User: The target is the twitching motility protein PilT from Bacteroidota, and the binder is a nanobody against a mostly helical site on it.

Target sequence: MRVFIDANILVAVVNKEYPLYTYASRALSWITANRHQPVTTSVSLAITYYFAEKKHGTVSAKERIALLADHLMIADCGKTEVTQAATEKKVKDFEDGLQYFAALNTGCSCLVTENVKDFYFSKIDVLTAKGFLLKVYGERG

Starting nanobody: QLQLVESGGGLVQAGGSMRLSCAASRNIDLMLMGWHRQAPGKQRELVAKISKSGTYYADSVKGRFTISRDNTKNTVYLQMNSLKVEDTAVYYCAALVVFTFPDYWGQGTQVTVSS

Co-folded model of the target and the binder:
Amino acid sequence: MRVFIDANILVAVVNKEYPLYTYASRALSWITANRHQPVTTSVSLAITYYFAEKKHGTVSAKERIALLADHLMIADCGKTEVTQAATEKKVKDFEDGLQYFAALNTGCSCLVTENVKDFYFSKIDVLTAKGFLLKVYGERG
Amino acid sequence: QLQLVESGGGLVQAGGSMRLSCAASRNIDLMLMGWHRQAPGKQRELVAKISKSGTYYADSVKGRFTISRDNTKNTVYLQMNSLKVEDTAVYYCAALVVFTFPDYWGQGTQVTVSS
């Protein structure tokens, strides 16, 4: 399956922000180990870079983004997704709209984010990193 | 937990060659790996790095050093040719692991280039 990873998950992993880091790193590792496809956008990576640079400096932040890019599918997020995000009234945060429509148009089966409430209108499953782990390790919960 | 075990350091005459190895305790597919060095009284500096997408070399070693990896042995190599006295340093293997992003370091191996 394809699993869309929100920028806030990537930031937590790159910057080691506890307690989320624990769940986020395990979720991404599980997706890759089980031959599923973690997916993000270039916009999501730009947001991640901004926070990584503030913590690690430019050289280290670029290394971390390049390493992520080697192991994530980067979904198309062009005019179609921009237009969808801009015209969807239920989207409050524009970058959430970009990520959501990129996830849909790339055929993601779920979206992993800490802002689940912001995606209440979603046609696909929206889970926290902890919620994702409970689902894949639990009784299909 | 990742362990990095370095080998191959020692004494060599200027103009000579030496190969450093860094064996990882796990699969290296998800890693950015590299070599840093620290000469006496100087700050640690990046020498070379390798990932799935490519290699990078410091200007001071470009054309003389080659970094490579063997994923079946979980090992990264630094081939050092045309060695100079200024290459004398402790060489450290380092790894950055995707999705966990901890920095791992070996204990270092001494390379001494005599004139």
């Amino acid at each position: 399956m394809r699993v869309f990873i929100d920028a806030n998950i990537l930031v937590a992993v790159v910057n080691k922000e506890y307690p989320l880091y624990t769940y986020a790193s395990r979720a991404l590792s599980w997706i890759t180990a089980n031959r599923h496809q973690p997916v993000t956008t270039s916009v999501s990576l730009a947001i991640t870079y901004y926070f990584a640079e503030k913590k690690h400096g430019t050289v280290s932040a670029k290394e971390r983004i390049a390493l992520l890019a080697d192991h994530l599918m980067i979904a198309d997020c062009g005019k179609t997704e921009v237009t969808q995000a801009a015209t969807e009234k239920k989207v409050k945060d524009f970058e959430d709209g970009l990520q959501y429509f990129a996830a849909l148009n790339t055929g993601c089966s779920c979206l992993v984010t800490e802002n689940v409430k912001d995606f209440y209108f979603s046609k696909i499953d929206v889970l926290t990193a902890k919620g994702f782990l409970l689902k894949v390790y639990g009784e299909r919960g | 937990q990742l362990q990095l075990v370095e080998s191959g350091g020692g004494l060599v005459q200027a103009g000579g060659s030496m190969r450093l190895s860094c064996a990882a305790s796990r699969n290296i597919d998800l890693m950015l790996m590299g070599w840093h060095r620290q000469a006496p009284g100087k700050q640690r500096e990046l020498v070379a790095k390798i990932s799935k997408s490519g290699t990078y070399y410091a200007d001071s070693v470009k054309g003389r050093f080659t970094i490579s990896r063997d994923n079946t042995k979980n090992t990264v190599y630094l081939q050092m040719n045309s060695l100079k006295v200024e290459d004398t340093a402790v060489y450290y293997c380092a790894a950055l692991v995707v999705f966990t992003f901890p920095d791992y370091w070996g204990q270092g191996t001494q390379v001494t280039v005599s004139s």

What does the site look like?

Model: The target's helices present a hydrophobic patch that includes Val13, Val14, Leu28, Leu67 and Leu68, alongside polar residues such as Tyr21, Glu63, Arg64, Asp70 and His71. Its loops add Lys16 and Leu72. Numbering is sequential along each chain, with no antibody scheme. All structures and outcomes here come from comparing computed models, and none is measured. Each mutant is judged against the parent, meaning the best design so far.

User: What does L32V do, in the nanobody's CDR1?

Model: It ranks far worse. The binder's Leu32 rests against target Glu63 and Leu67, and with valine there is no reliable model of the complex. The shorter, branched side chain may fail to reach them.

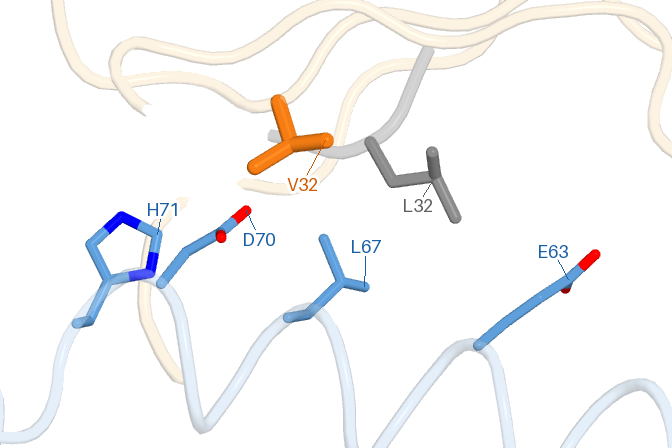
L32V is shown near target Glu63, Leu67, Asp70 and His71, with the old side chain gray, the new one orange and target residues blue. Dashes in these pictures mark polar contacts in a single prediction; some don't hold up in repeat predictions, and the text doesn't count them.

User: And L30N, in the same loop?

Model: Predicted binding is essentially unchanged, so the parent stays. Asparagine lies against target His71 as leucine does, which suggests that this contact does not require a hydrophobic side chain.

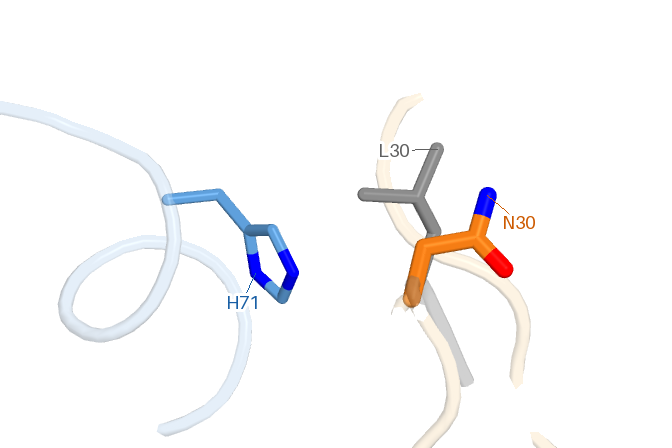
L30N is shown beside target His71.

User: How does S53K in CDR2 fare?

Model: It is predicted to impair binding severely. The binder's Ser53 hydrogen-bonds to target Asp70. Lysine could in principle pair with that acid, but the mutant cannot be placed with confidence, so an opposite charge nearby is apparently not enough.

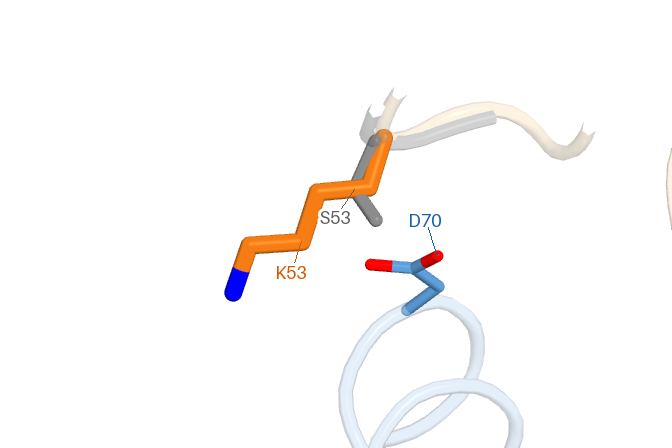
S53K is shown beside target Asp70.

User: What about L30V+K52E, spanning CDR1 and CDR2?

Model: Predicted affinity is much lower. In the parent, Leu30 contacts target His71 and Lys52 contacts target Asp70, while the mutant's placement is uncertain. Repulsion between the new glutamate and Asp70 is plausible, though neither substitution is tested alone.

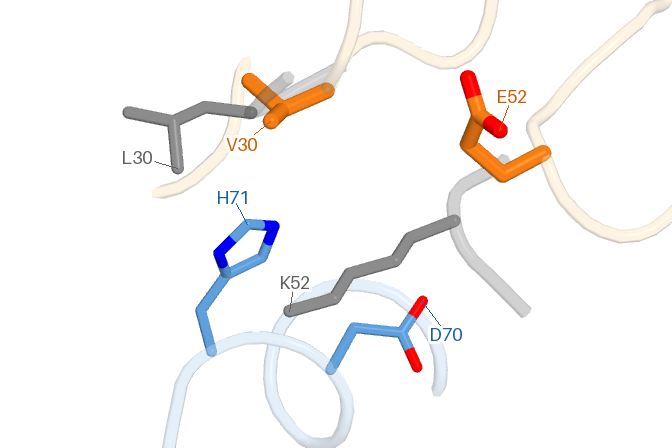
L30V+K52E is shown with target Asp70 and His71.

User: What happens with V98E in CDR3?

Model: The mutant ranks far worse. The binder's Val98 nestles against target Leu67, Leu68 and His71, and glutamate yields no dependable complex. Burying a charge beside those leucines is probably costly.

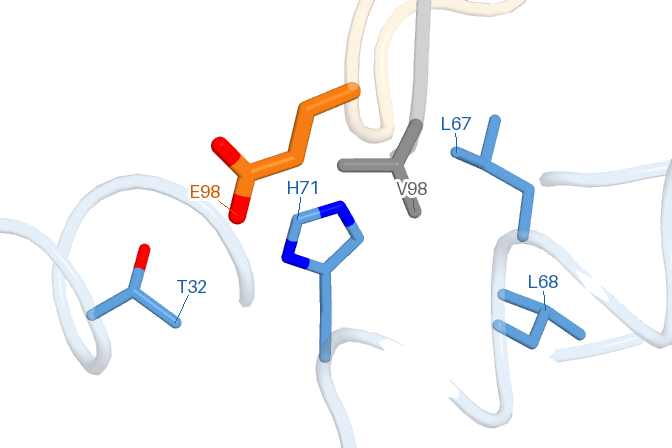
V98E is shown among target Thr32, Leu67, Leu68 and His71.

User: And D29G+F101P, in CDR1 and CDR3?

Model: Predicted binding is sharply reduced, with no settled binding mode. The binder's Asp29 only grazes target His71, whereas its Phe101 covers target Val13, Val14, Arg64, Leu67 and Leu68. Proline could forfeit that packing and glycine could loosen CDR1, but their effects cannot be separated.

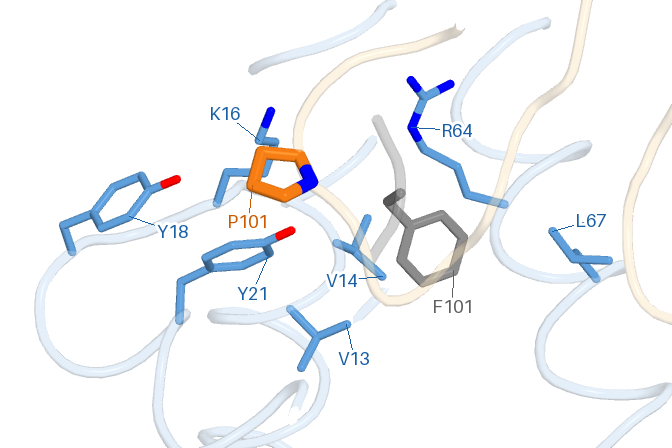
F101P is shown with the mutant laid onto the parent's pose, near target Val13, Val14, Arg64 and Leu67.

User: What does F99H+T100V do to CDR3?

Model: This pair ranks far worse, and its contacts are too uncertain to read. The parent's Phe99 sits against target Leu28, Leu68, His71 and Leu72, and its Thr100 makes a backbone hydrogen bond with target Tyr21. Polar histidine may suit those leucines poorly, although the valine could also contribute.

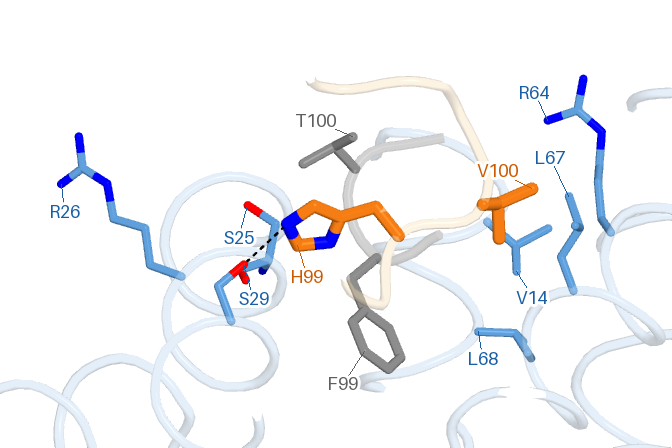
F99H+T100V is shown with target residues including Val14, Ser25, Ser29, Leu67 and Leu68.

User: How about M31V in CDR1?

Model: Predicted affinity falls steeply. The binder's Met31 only brushes target Leu67, yet the valine mutant has no convincing placement. The contacts do not explain this; perhaps methionine supports the loop's shape.

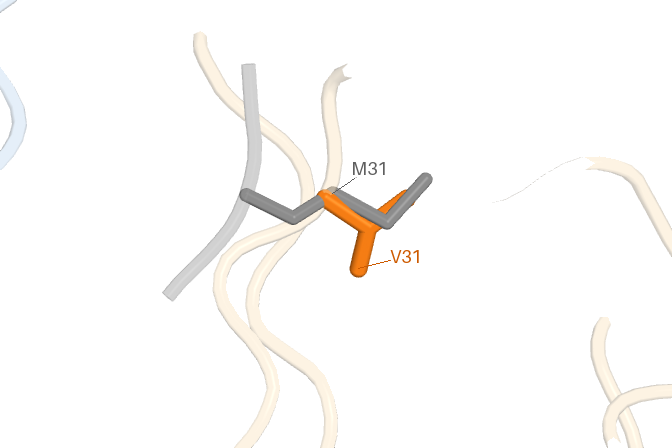
M31V is shown with no target residue close enough to be drawn.

User: What comes of K49S+F99L, in CDR2 and CDR3?

Model: Together they are predicted to impair binding greatly, leaving no trustworthy complex. Serine cannot reproduce the salt bridge from binder Lys49 to target Glu63, and leucine offers less surface than Phe99 to target Leu28, Leu68, His71 and Leu72. Either loss could matter.

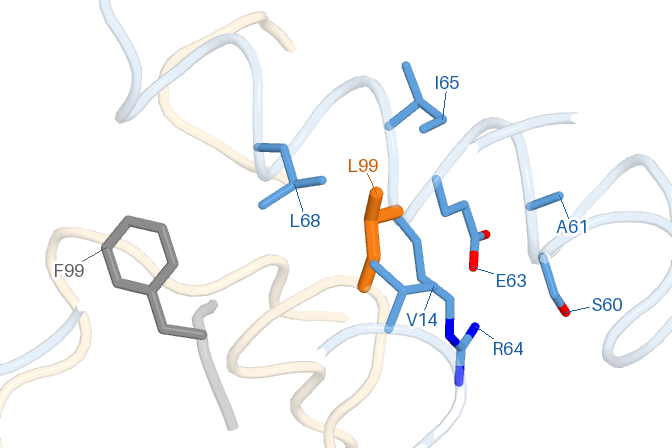
F99L is shown with the mutant laid onto the parent's pose, with target Val14, Glu63, Arg64 and Leu68.

User: And F101W by itself?

Model: It ranks far worse, and its position on the target is unresolved. Tryptophan stays aromatic, but its larger ring system may not fit where the parent's phenylalanine meets target Val13, Val14, Arg64, Leu67 and Leu68.

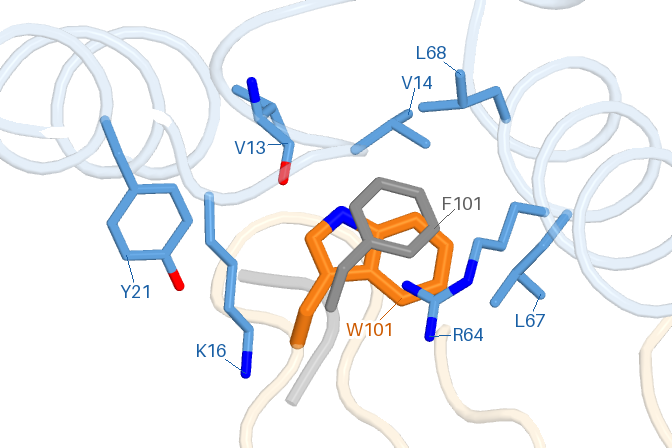
F101W is shown with target residues including Val13, Val14, Arg64, Leu67 and Leu68.

User: What about K49R+S53Y, both in CDR2?

Model: Predicted binding is much reduced. The parent's Lys49 pairs with target Glu63 and its Ser53 hydrogen-bonds to target Asp70, while the mutant gives no reliable arrangement. Arginine keeps the charge but alters its geometry, and tyrosine adds bulk; this mutant alone cannot tell which matters.

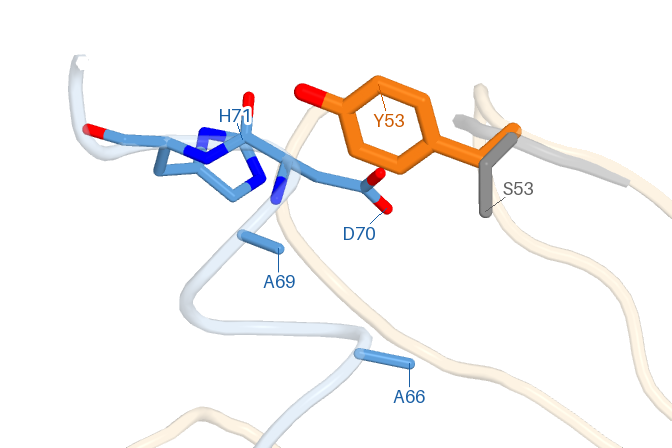
S53Y is shown with the mutant laid onto the parent's pose, near target Ala66, Ala69, Asp70 and His71.

User: How does L30I compare?

Model: It ranks about level with the parent and is not carried forward. Isoleucine keeps leucine's contact with target His71, as asparagine does, so this CDR1 position seems tolerant.

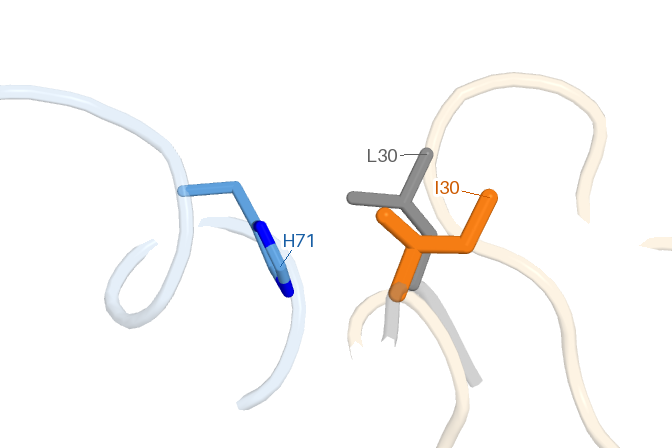
L30I is shown beside target His71.

User: And F101I?

Model: Predicted affinity is far lower, with no credible docking. Isoleucine is hydrophobic, but it is shorter than phenylalanine and branches near the backbone, so it may fail to span the target surface from Val13 and Val14 to Leu68.

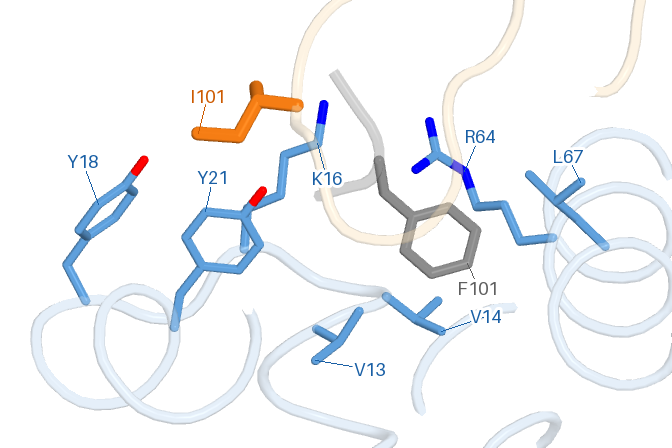
F101I is shown with target residues including Val13, Val14, Arg64 and Leu67.

User: What does S53R do?

Model: It ranks far worse. The parent's serine hydrogen-bonds to target Asp70, but the arginine mutant cannot be positioned reliably. Together with the lysine result, this suggests that long, positive side chains fit poorly here.

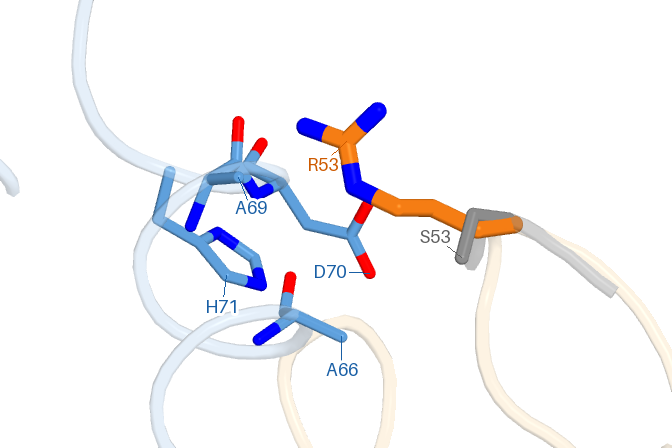
S53R is shown with the mutant laid onto the parent's pose, near target Ala66, Ala69, Asp70 and His71.

User: What about P102D in CDR3?

Model: It is predicted to improve binding, and this mutant becomes the parent. Proline hardly reaches target Lys16, whereas aspartate forms a salt bridge with it, a likely source of the gain. Elsewhere, binder Phe101 gains a backbone hydrogen bond with Lys16, and binder Leu30 meets target Thr32. In exchange, target Arg64 loses its contact with binder Leu96 and its salt bridge with binder Asp103, and binder Val98 loses touch with target Leu68.

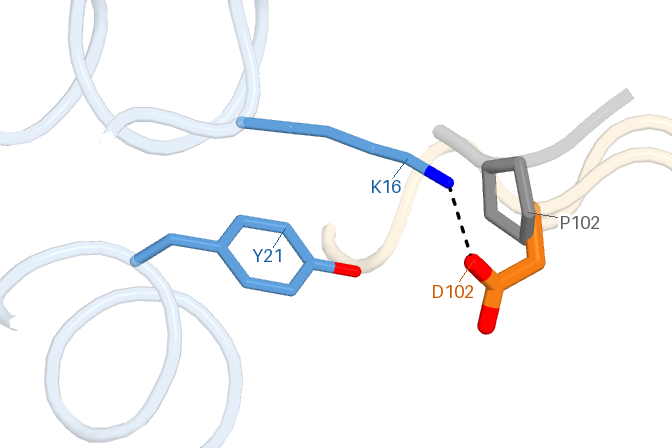
P102D is shown with target Lys16 and Tyr21.

User: How does D29E+S51R fare, in CDR1 and CDR2?

Model: It ranks better, so both substitutions join P102D in the parent. Binder position 29 only skims target His71 with either acid. At binder position 51, serine's hydrogen bond to target Asp70 gives way to an arginine salt bridge, with packing against target Ala66 and Asp70. The contacts change more at the arginine, but no mutant isolates its contribution.

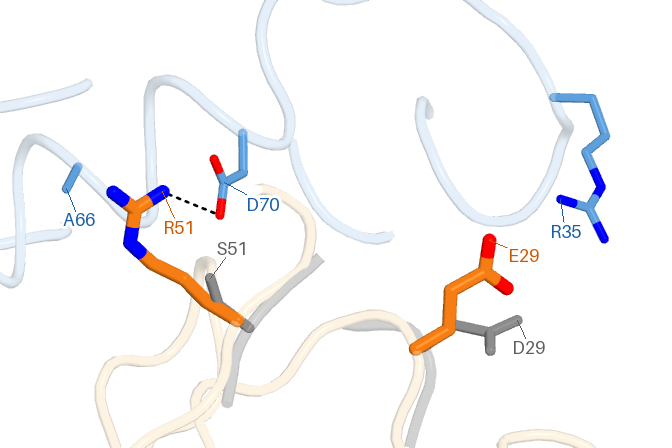
D29E+S51R is shown with target Arg35, Ala66 and Asp70.

User: And S53Y alone, on this parent?

Model: Predicted binding is about the same, and serine is kept. Tyrosine trades the hydrogen bond to target Asp70 for packing against it, and binder Lys49 gains packing with target Glu63. The hydrogen bond therefore looks dispensable in this parent. That casts suspicion on K49R in the earlier pair, although the background has since changed.

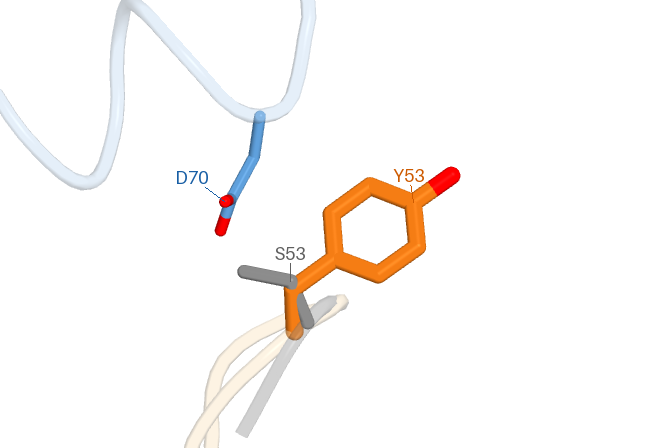
S53Y is shown beside target Asp70.

User: What does F101M do?

Model: Predicted affinity is higher, and the substitution is carried forward. Methionine keeps phenylalanine's contacts with target Val13, Val14, Arg64 and Leu68, along with the backbone hydrogen bond to target Lys16. Binder Leu96 regains target Arg64, and binder Phe99 now reaches target Thr32. A flexible, unbranched chain may let CDR3 settle more closely, though proline, tryptophan and isoleucine are tested only on the starting design, so the comparison is imperfect.

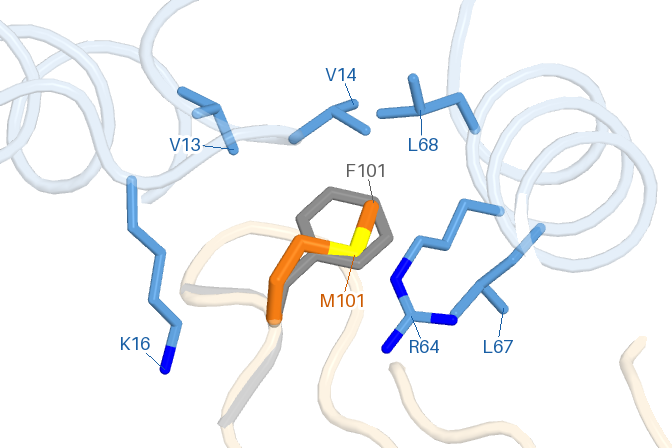
F101M is shown with target Val13, Val14, Lys16, Arg64, Leu67 and Leu68.

User: Which design is best overall?

Model: The one carrying D29E+S51R+F101M+P102D. It ranks far better than the start, and its interface is predicted with confidence.

Final nanobody: QLQLVESGGGLVQAGGSMRLSCAASRNIELMLMGWHRQAPGKQRELVAKIRKSGTYYADSVKGRFTISRDNTKNTVYLQMNSLKVEDTAVYYCAALVVFTMDDYWGQGTQVTVSS

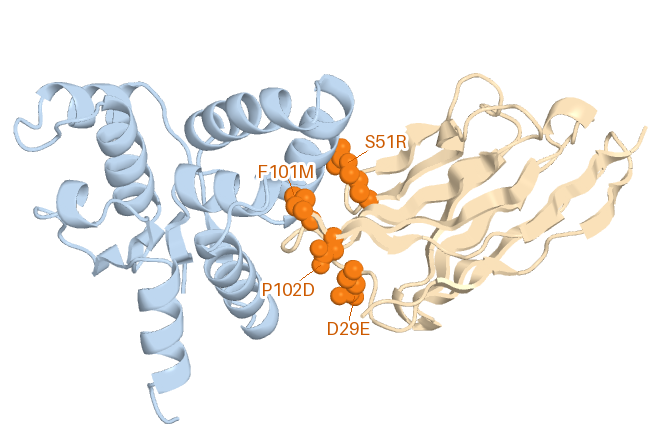
The whole final complex is shown with the target pale blue, the binder pale orange and the side chains that differ from the start as orange spheres.

User: So what does this target want from a binder?

Model: The predictions favor a closely fitted hydrophobic center. The binder's Leu32, Leu96 and Val98 gather around target Leu67, its Phe99 covers target Leu28, Leu68 and Leu72, and its flexible Met101 reaches target Val13 and Val14. Backbone hydrogen bonds link binder Thr100 to target Tyr21 and binder Met101 to target Lys16.

Around that center they favor well-placed complementary charges. In the final model, binder Lys49 and Arg51 pair with target Glu63 and Asp70, respectively. Binder Asp102 pairs with target Lys16, and binder Asp103 again pairs with target Arg64. There is some freedom at binder position 30, which accepts leucine, isoleucine or asparagine, and at position 53, which accepts tyrosine as well as serine in the later parent.

The predictions argue against a negative charge at binder position 98, valine at 31 or 32, lysine or arginine at 53, and tryptophan or isoleucine at 101. Proline at 101, an acid at 52 and replacements for Lys49 or Phe99 also look risky, though that evidence comes only from paired substitutions.